Target, a UPF0033 domain-containing protein from Swaminathania salitolerans: MHTVDITQQTCPMTTVYVRLALDRTPVAQTLEIVLKGKEPHDNVIRLLKTLQQEIVQEAVLDEQELLYRIIVNKS

Starting antibody Fv: VH: DVQLVESGGGLVQPGGSRKLSCAASGFTFGKDEMHWVRQAPEMGLEWVAYINDDGSIKYYGDTVKGRFTISRDNPKNTLFLQMTSLRSEDTAMYYCARDYYHGGRDTGALGYWGQGTSVTVSS VL: NIMLTQSPSSLAVSAGERVTMSCKSTQSLLIKILGKNALAWYQQKPGQSPKLLIYWASTRASGVPDRFTGSGSGTDFTLTINSVQPEDLAVYYCHQSFIKQTFGGGTKLEIK

Predicted structure:
Amino acid sequence: MHTVDITQQTCPMTTVYVRLALDRTPVAQTLEIVLKGKEPHDNVIRLLKTLQQEIVQEAVLDEQELLYRIIVNKS
Amino acid sequence: DVQLVESGGGLVQPGGSRKLSCAASGFTFGKDEMHWVRQAPEMGLEWVAYINDDGSIKYYGDTVKGRFTISRDNPKNTLFLQMTSLRSEDTAMYYCARDYYHGGRDTGALGYWGQGTSVTVSS
Amino acid sequence: NIMLTQSPSSLAVSAGERVTMSCKSTQSLLIKILGKNALAWYQQKPGQSPKLLIYWASTRASGVPDRFTGSGSGTDFTLTINSVQPEDLAVYYCHQSFIKQTFGGGTKLEIK
Repeated sequence: MHTVDITQQTCPMTTVYVRLALDRTPVAQTLEIVLKGKEPHDNVIRLLKTLQQEIVQEAVLDEQELLYRIIVNKS
Repeated sequence: DVQLVESGGGLVQPGGSRKLSCAASGFTFGKDEMHWVRQAPEMGLEWVAYINDDGSIKYYGDTVKGRFTISRDNPKNTLFLQMTSLRSEDTAMYYCARDYYHGGRDTGALGYWGQGTSVTVSS
Repeated sequence: NIMLTQSPSSLAVSAGERVTMSCKSTQSLLIKILGKNALAWYQQKPGQSPKLLIYWASTRASGVPDRFTGSGSGTDFTLTINSVQPEDLAVYYCHQSFIKQTFGGGTKLEIK
């Protein structure tokens, strides 16, 4: 499973890096996305839905630091 | 304290539909991740579905994907499971469950469980 | 899909004995950014709902007695009960939340 860590990125670069990681992920393989912030989280979720990607895990790794983990099954 | 009460079970025919409810109290419902988990008679646990705090993210176990829909009504503190195209293998006790947090971190473990509601799919 | 295999499927011991049971995953459950394994253990007594015992492989949930100890990392995990009590009669399940959710098949513990 490949991981893209965008915790040090701000919008719009967060969605740019996620798109790049998705492009490099083979179909039927999983991509782990780790990110910080409510706005990056919402933007990444919106991007994944627009690209019709299946979200198969979401976790709030730290509520105060707004750290999120999202797992995508590449479609 | 935290209380989860499932309802809406009963006997249903194959191919039928049923909507389960889970009434939540003792916590801020709209900020928690919720699940449905089922247990067939004398069998192990099977995870069914997940929904995040605002309902924007949902995902399902492979055996129910496409037939079941998880939803929530946060103002009414209620979680739902809409079941359609029911099969005999869907016969089970259905539990709602809430994620366990430690120090503001979602552990991914299921810390709170209801008592369950029974669904029987039979001719 | 991540599969969890529990062993043994059942066992019977006398009160006061030490019990170990195994949970093996088909892939690592380590969430690297946290340094935590997405593995939990549950106790289900006859006629009851499951109860959380252990999360992050080795952390006891609130109110769980010290005799319950979780260990392991990656793919191999163990639940230990150091001095089994009569009220520990239950089925024990492991559970992963690394990708979706999966439960093991359970280990049934009986007290002689």

The site centred on the target strand from E54 to D62 and the loop holding E63. Helical residues K38, I45 and K49 lay nearby, as did M1, V34, R69 and I71. Numbering is sequential along each chain and follows no antibody scheme. All structures were computer models, and all effects on binding were predicted from them, not measured.

The first variant was heavy-chain I57V+R105I. In CDR-H2, I57 had packed against target I45 and E58, while R105 in CDR-H3 had touched target L61 and formed a salt bridge with D62. The pair was predicted to weaken binding greatly, and no reliable binding arrangement emerged. Losing the salt bridge may have contributed.

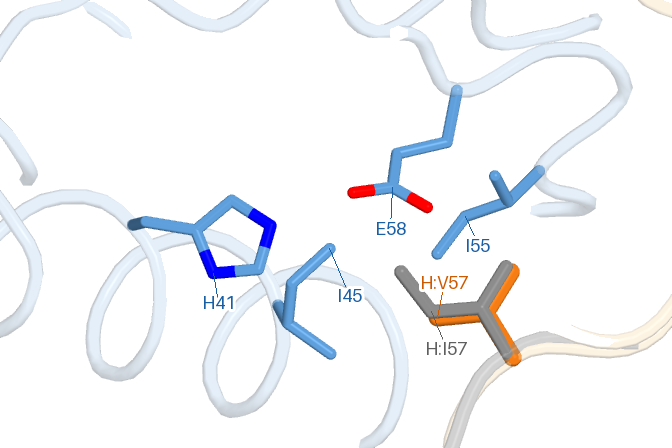
Heavy-chain I57V laid onto the earlier pose near target H41, I45, I55 and E58, with the old side chain gray, the new one orange and target residues blue. The close-ups each come from a single predicted structure, whose polar contacts are dashed; the text goes by what most predictions agree on, which may be fewer bonds.

Heavy-chain N52I+G104D changed an asparagine that grazed target E58 and a CDR-H3 glycine that shared a backbone hydrogen bond with target E63. It was predicted to be highly damaging. The model could not place the antibody with confidence, possibly because D104 brought an acid to an acidic loop.

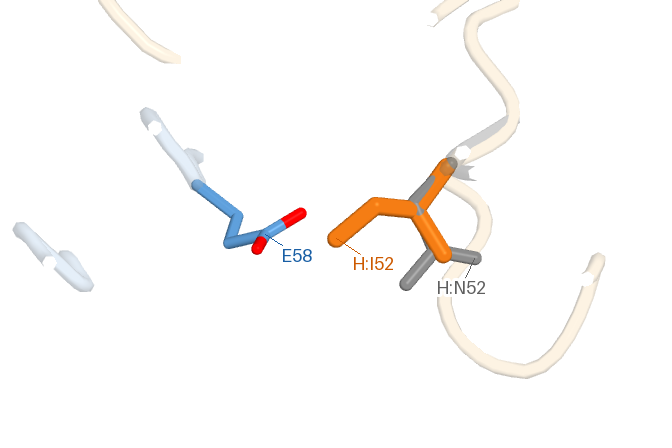
Heavy-chain N52I laid onto the earlier pose beside target E58.

Heavy-chain D32K+I57V paired the shortening of I57, which lay against target I45 and E58, with a charge reversal at a CDR-H1 position lacking steady contact. This was predicted to strengthen binding and became the best design so far. V57 kept both contacts and added target I55, heavy-chain N52 hydrogen-bonded to target E58, and K32 just reached target E63, whose charge suits lysine. Since valine was acceptable here, R105I was the likelier problem in the first variant.

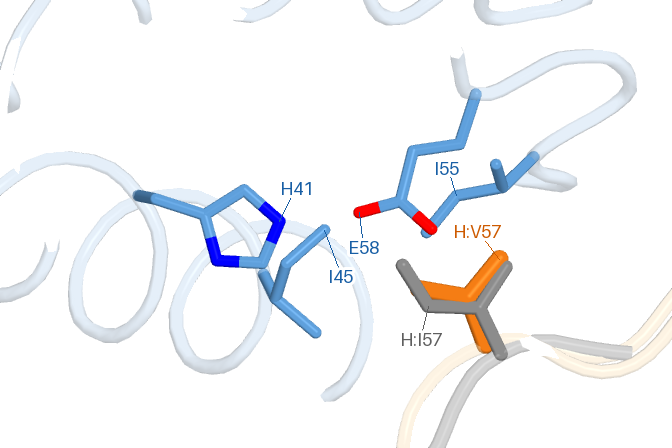
Heavy-chain I57V with target H41, I45, I55 and E58.

Heavy-chain G104N and light-chain I31R replaced the glycine bonded to target E63 and a CDR-L1 isoleucine resting on target R69. A large destabilization of the complex was predicted. The antibody bound in a different pose, with N104 making no steady contact and R31 pairing with target D23, close to R24. Repulsion from target R69 may have disfavored the original pose.

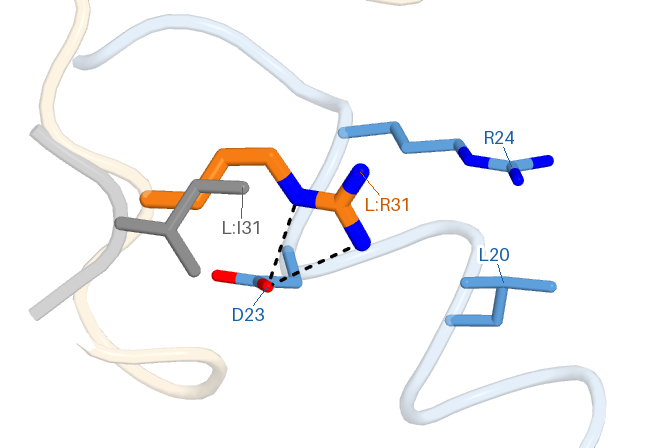
Light-chain I31R, with the old binder laid onto the new pose, near target L20, D23 and R24.

Heavy-chain S56K+Y59D came with light-chain S97T. S56 had made a backbone hydrogen bond with target K49, Y59 had covered target V56 and Q57, and both Y59 and S97 had hydrogen-bonded to Q57. The variant was predicted to weaken binding. T97 kept its bond, but D59 touched only V56, K56 sat near the like charge of K49, and heavy-chain Y50 lost hold of target E58. The heavy-chain mutations therefore looked the more costly.

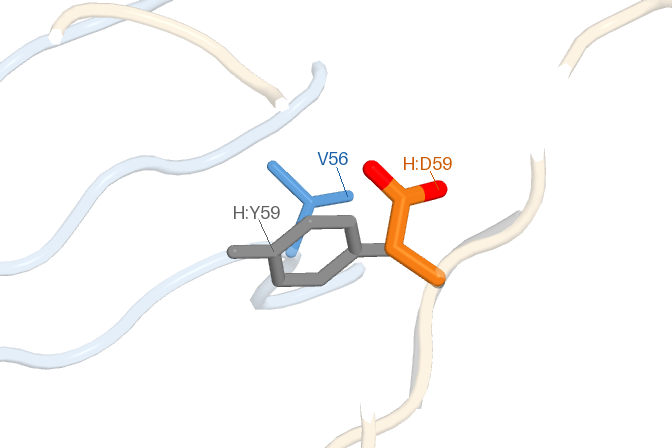
Heavy-chain Y59D, with the old binder laid onto the new pose, beside target V56.

Heavy-chain N52D+S56M and light-chain I33G altered residues that had contacted target E58, K49 and V34, respectively. The combination was predicted to be severely damaging and gave no dependable pose. Aspartate would face the negative charge of E58, and glycine has no side chain to cover V34.

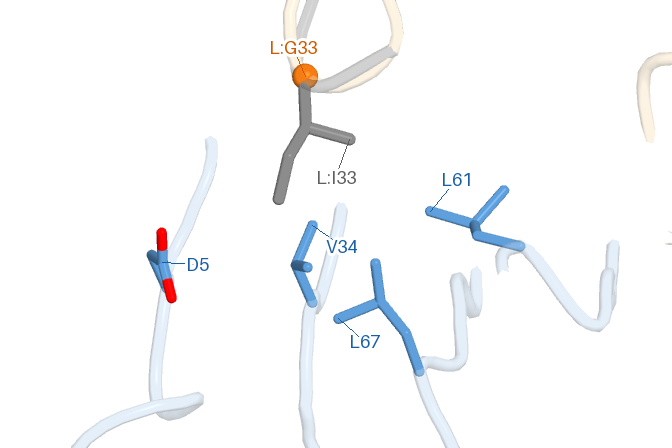
Light-chain I33G laid onto the earlier pose near target D5, V34, L61 and L67.

In heavy-chain N52D+D53F+Y101R, the old residues had hydrogen-bonded to target E58, brushed target K38 and packed against target E63, in that order. Binding was predicted to weaken sharply, and the placement was again uncertain. N52D was common to this variant and the previous one, which made it a suspect without isolating it.

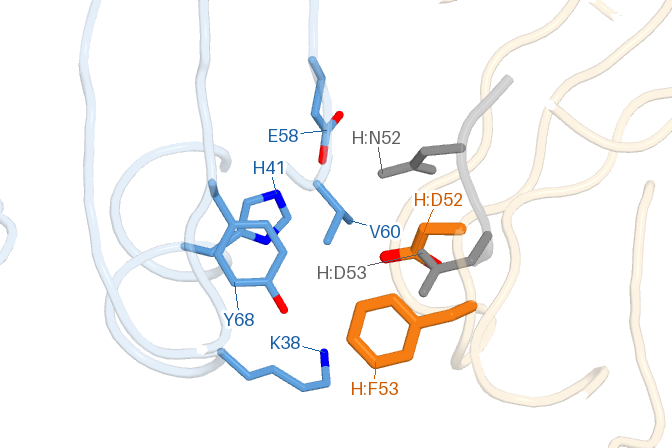
Heavy-chain N52D+D53F among target K38, H41, E58, V60 and Y68.

Light-chain F98Y+I99D+Q101N reworked CDR-L3, where F98 had lain against target M1 and R69, I99 had packed on target V56 and I71, and Q101 had barely reached target Q57. It was predicted to destabilize the complex. Y98 kept the packing but lost a backbone hydrogen bond with R69, D99 lost I71, and N101 had no steady contact. A charged residue probably suited the nonpolar V56 and I71 patch poorly.

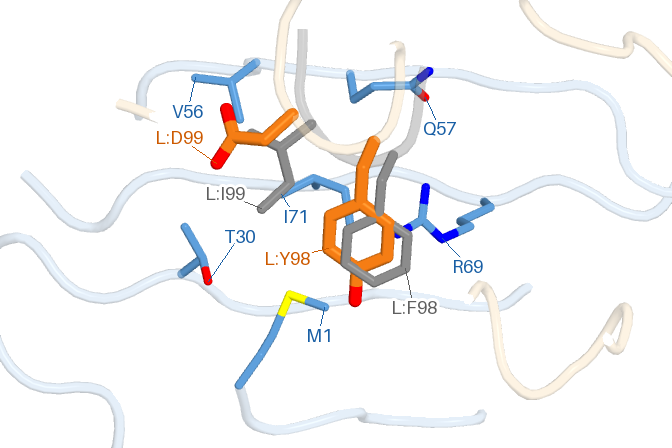
Light-chain F98Y+I99D with target M1, V56, Q57, R69 and I71.

Heavy-chain Y50K and light-chain S97Q changed a tyrosine that both packed and hydrogen-bonded with target E58, and a serine with a backbone hydrogen bond to target Q57. The pair was predicted to be very damaging, and no trustworthy pose was found. Although lysine complements glutamate in charge, it may have been a poor substitute for the ring.

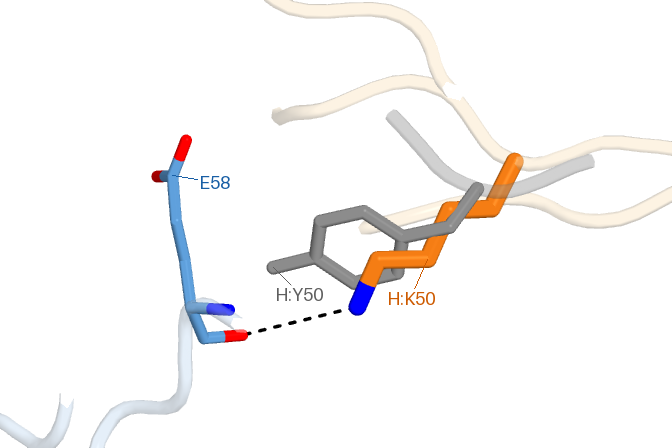
Heavy-chain Y50K beside target E58.

Heavy-chain H102E+D106N fell within CDR-H3. H102 had made no steady contact, and D106 had packed against target V60 and shared a backbone hydrogen bond with it. The variant was predicted to be advantageous and became the best design so far. N106 made those contacts with target L61 instead, while E102 still had no steady partner. Heavy-chain K32 gained a salt bridge with target E63, and heavy-chain Y50 bonded to the backbone of target E58, though heavy-chain N52 lost its grip there. A neutral amide may have sat more easily than aspartate against this acidic strand.

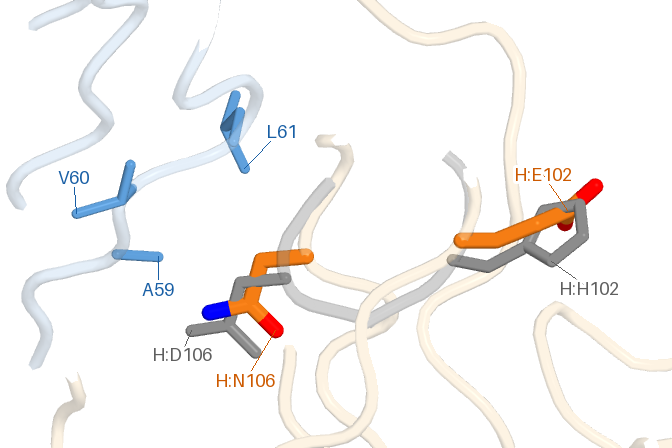
Heavy-chain H102E+D106N near target A59, V60 and L61.

Heavy-chain Y50F was combined with light-chain F98D+I99R. Y50 had hydrogen-bonded to target E58, F98 had covered target M1 and R69, and I99 had touched target V56 and I71. This was predicted to destabilize the complex severely, leaving no credible pose. The loss of the tyrosine hydroxyl and the two charges at packing positions were all plausible causes.

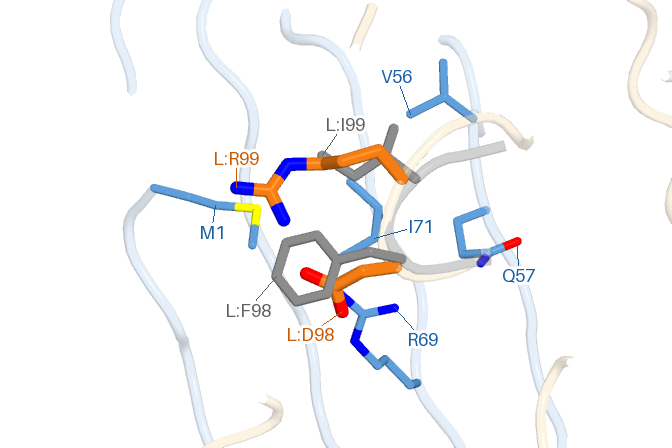
Light-chain F98D+I99R laid onto the earlier pose near target M1, V56, Q57, R69 and I71.

Heavy-chain S56K+Y101E+G104L replaced the serine bonded to target K49 and two residues contacting target E63. Much weaker binding was predicted. K56 and L104 kept their backbone hydrogen bonds, and L104 added packing on target Q64, but E101 placed a negative charge beside E63. That repulsion may have contributed, along with hydrogen bonds lost to target V56 and Q57.

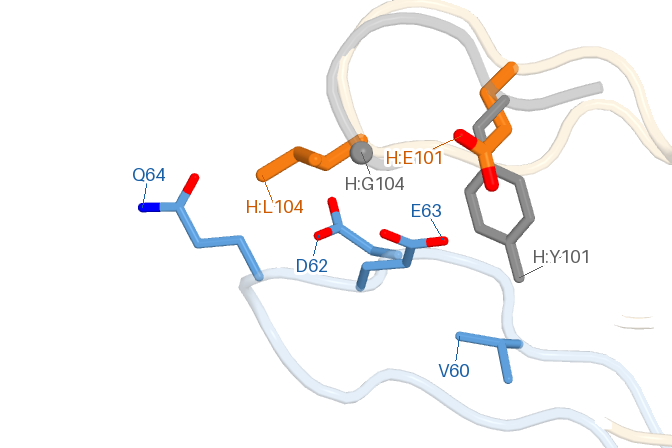
Heavy-chain Y101E+G104L with target V60, D62, E63 and Q64.

In heavy-chain K58T+Y101F+G108L, only Y101 had made steady contact, packing against target E63. The variant was predicted to stabilize the complex and became the best design so far. F101 kept that packing without a hydroxyl, L108 reached target L61, and T58 made no steady contact. Heavy-chain E33 also gained a hydrogen bond to the backbone of target V60. Burying leucine against leucine was a plausible source of the gain, though the mutations were not tested separately.

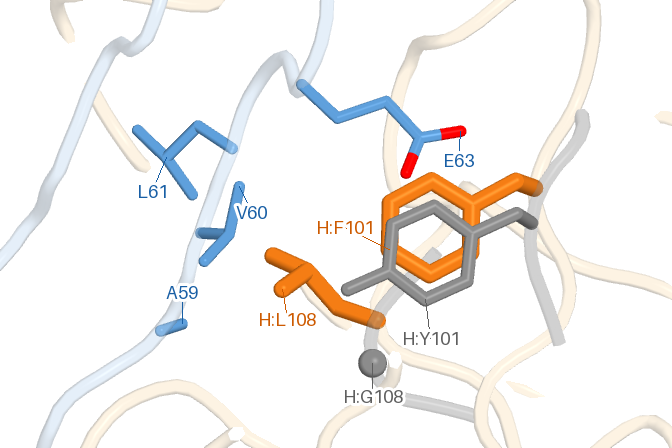
Heavy-chain Y101F+G108L with target A59, V60, L61 and E63.

Heavy-chain Y59R+G104I changed a tyrosine that spanned target V56 to E58 and bonded to the E58 backbone, along with the glycine bonded to target E63. It was predicted to be strongly damaging. R59 touched only target E54 and V56, and I104 packed on target V60 and E63 without the backbone bond. The salt bridge from heavy-chain K32 to E63 also disappeared. The new packing apparently did not repay the lost polar contacts.

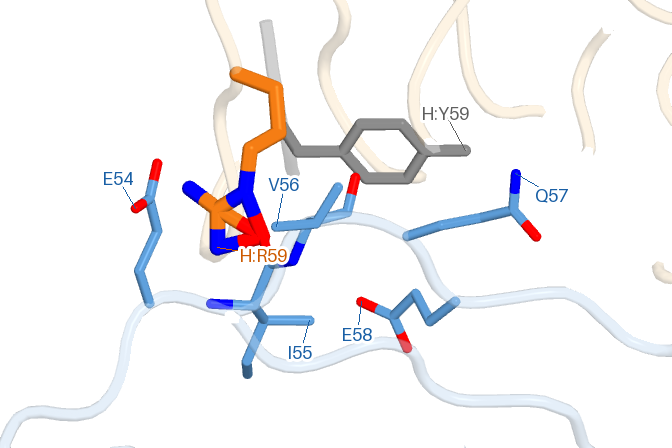
Heavy-chain Y59R with target E54, I55, V56, Q57 and E58.

Heavy-chain F101Y+G103A restored the hydroxyl to the ring against target E63 and added a methyl group to a glycine that grazed target Q64. Binding was predicted to weaken. Y101 still packed on E63, A103 made no steady contact, and hydrogen bonds to target V60 and Q57 were lost, while heavy-chain R105 formed a salt bridge with target D62. These mixed changes did not clearly explain the result.

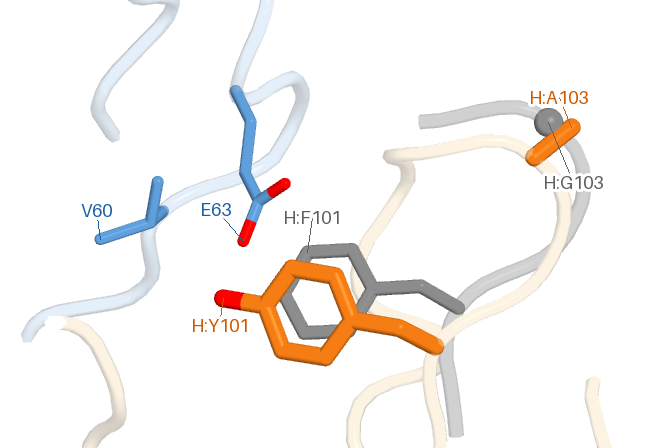
Heavy-chain F101Y+G103A near target V60 and E63.

Heavy-chain N52I+G104D was tried again on the best design so far, where N52 lightly touched target H41 and E58, and G104 still bonded to target E63. It was predicted to destabilize the complex greatly. I52 packed on E58, but D104 lost the backbone bond and lay near the like charge of E63, and salt bridges to target E63 and K38 broke. This supported the idea that an acid at position 104 was repelled.

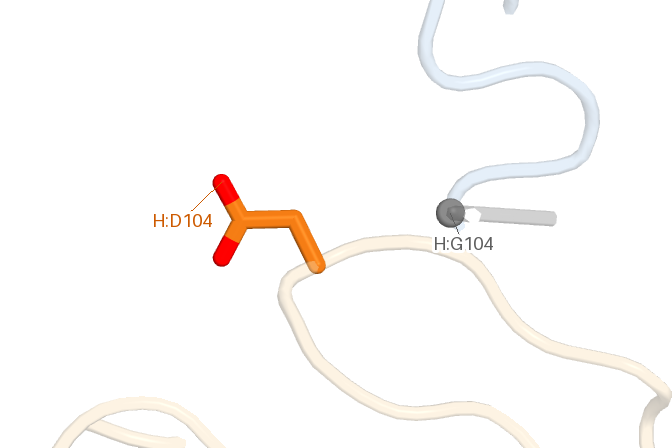
Heavy-chain G104D, with the old binder laid onto the new pose and no target residue close enough to be drawn.

Heavy-chain D53Q+R105F replaced two residues with only faint contacts, D53 with target K38 and R105 with target L61 and D62. The pair was predicted to be tolerated, with little net change, and was not carried forward. Q53 grazed target E58 and V60, F105 packed on D62, and heavy-chain Y50 lost a hydrogen bond to E58. R105 had no steady salt bridge in this background, which may explain why it could now be replaced.

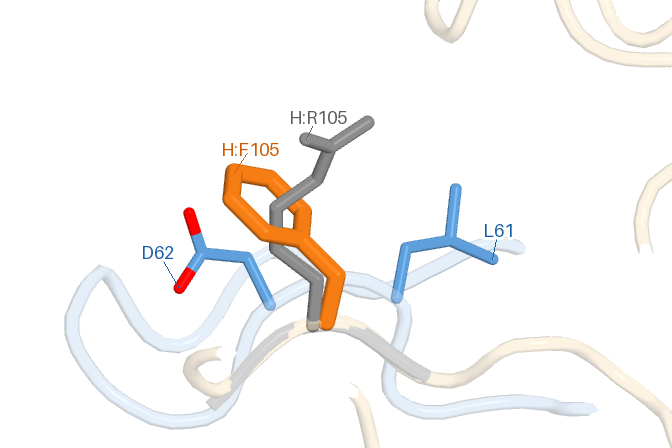
Heavy-chain R105F with target L61 and D62.

The best design overall carried heavy-chain D32K+I57V+K58T+Y101F+H102E+D106N+G108L and the original light chain. It had a confidently modelled interface and was predicted to bind far more strongly than the starting antibody.

Its sequence: VH: DVQLVESGGGLVQPGGSRKLSCAASGFTFGKKEMHWVRQAPEMGLEWVAYINDDGSVTYYGDTVKGRFTISRDNPKNTLFLQMTSLRSEDTAMYYCARDYFEGGRNTLALGYWGQGTSVTVSS VL: NIMLTQSPSSLAVSAGERVTMSCKSTQSLLIKILGKNALAWYQQKPGQSPKLLIYWASTRASGVPDRFTGSGSGTDFTLTINSVQPEDLAVYYCHQSFIKQTFGGGTKLEIK

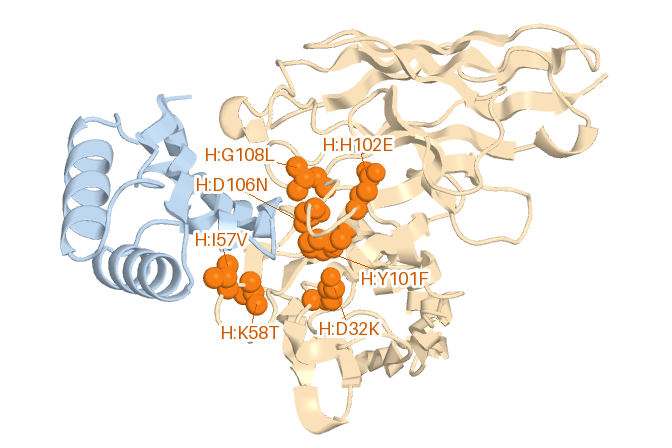
The final complex, with the target pale blue, the binder pale orange and the side chains that differ from the start as orange spheres.

The predictions favored a binder that lined the target from V56 to E63 with hydrogen bonds, many involving backbone, and packed nonpolar side chains alongside. In the heavy chain, this meant tyrosines at 50 and 59 around target E58, valine at 57 against target I45, and neutral asparagine at 106 and leucine at 108 against target L61. Target E63 was best met by heavy-chain lysine at 32, an aromatic ring at 101 and glycine at 104. Heavy-chain D54 and K65 supplied opposite charges for target K38 and E54. In the light chain, the preferred design kept nonpolar I31, I33, L34 and F98 against target R69, V34, L61 and M1, with CDR-L3 backbone bonds to target Q57.

The predictions disfavored acids at heavy-chain 52, 101 and 104, close to target E58 or E63, as well as lysine at heavy-chain 56 beside target K49. They also disfavored charges in place of the heavy-chain tyrosines at 50 and 59 or light-chain I31, F98 and I99, and every replacement tried for heavy-chain G104. Since each variant combined mutations, these preferences remain inferences about the individual positions.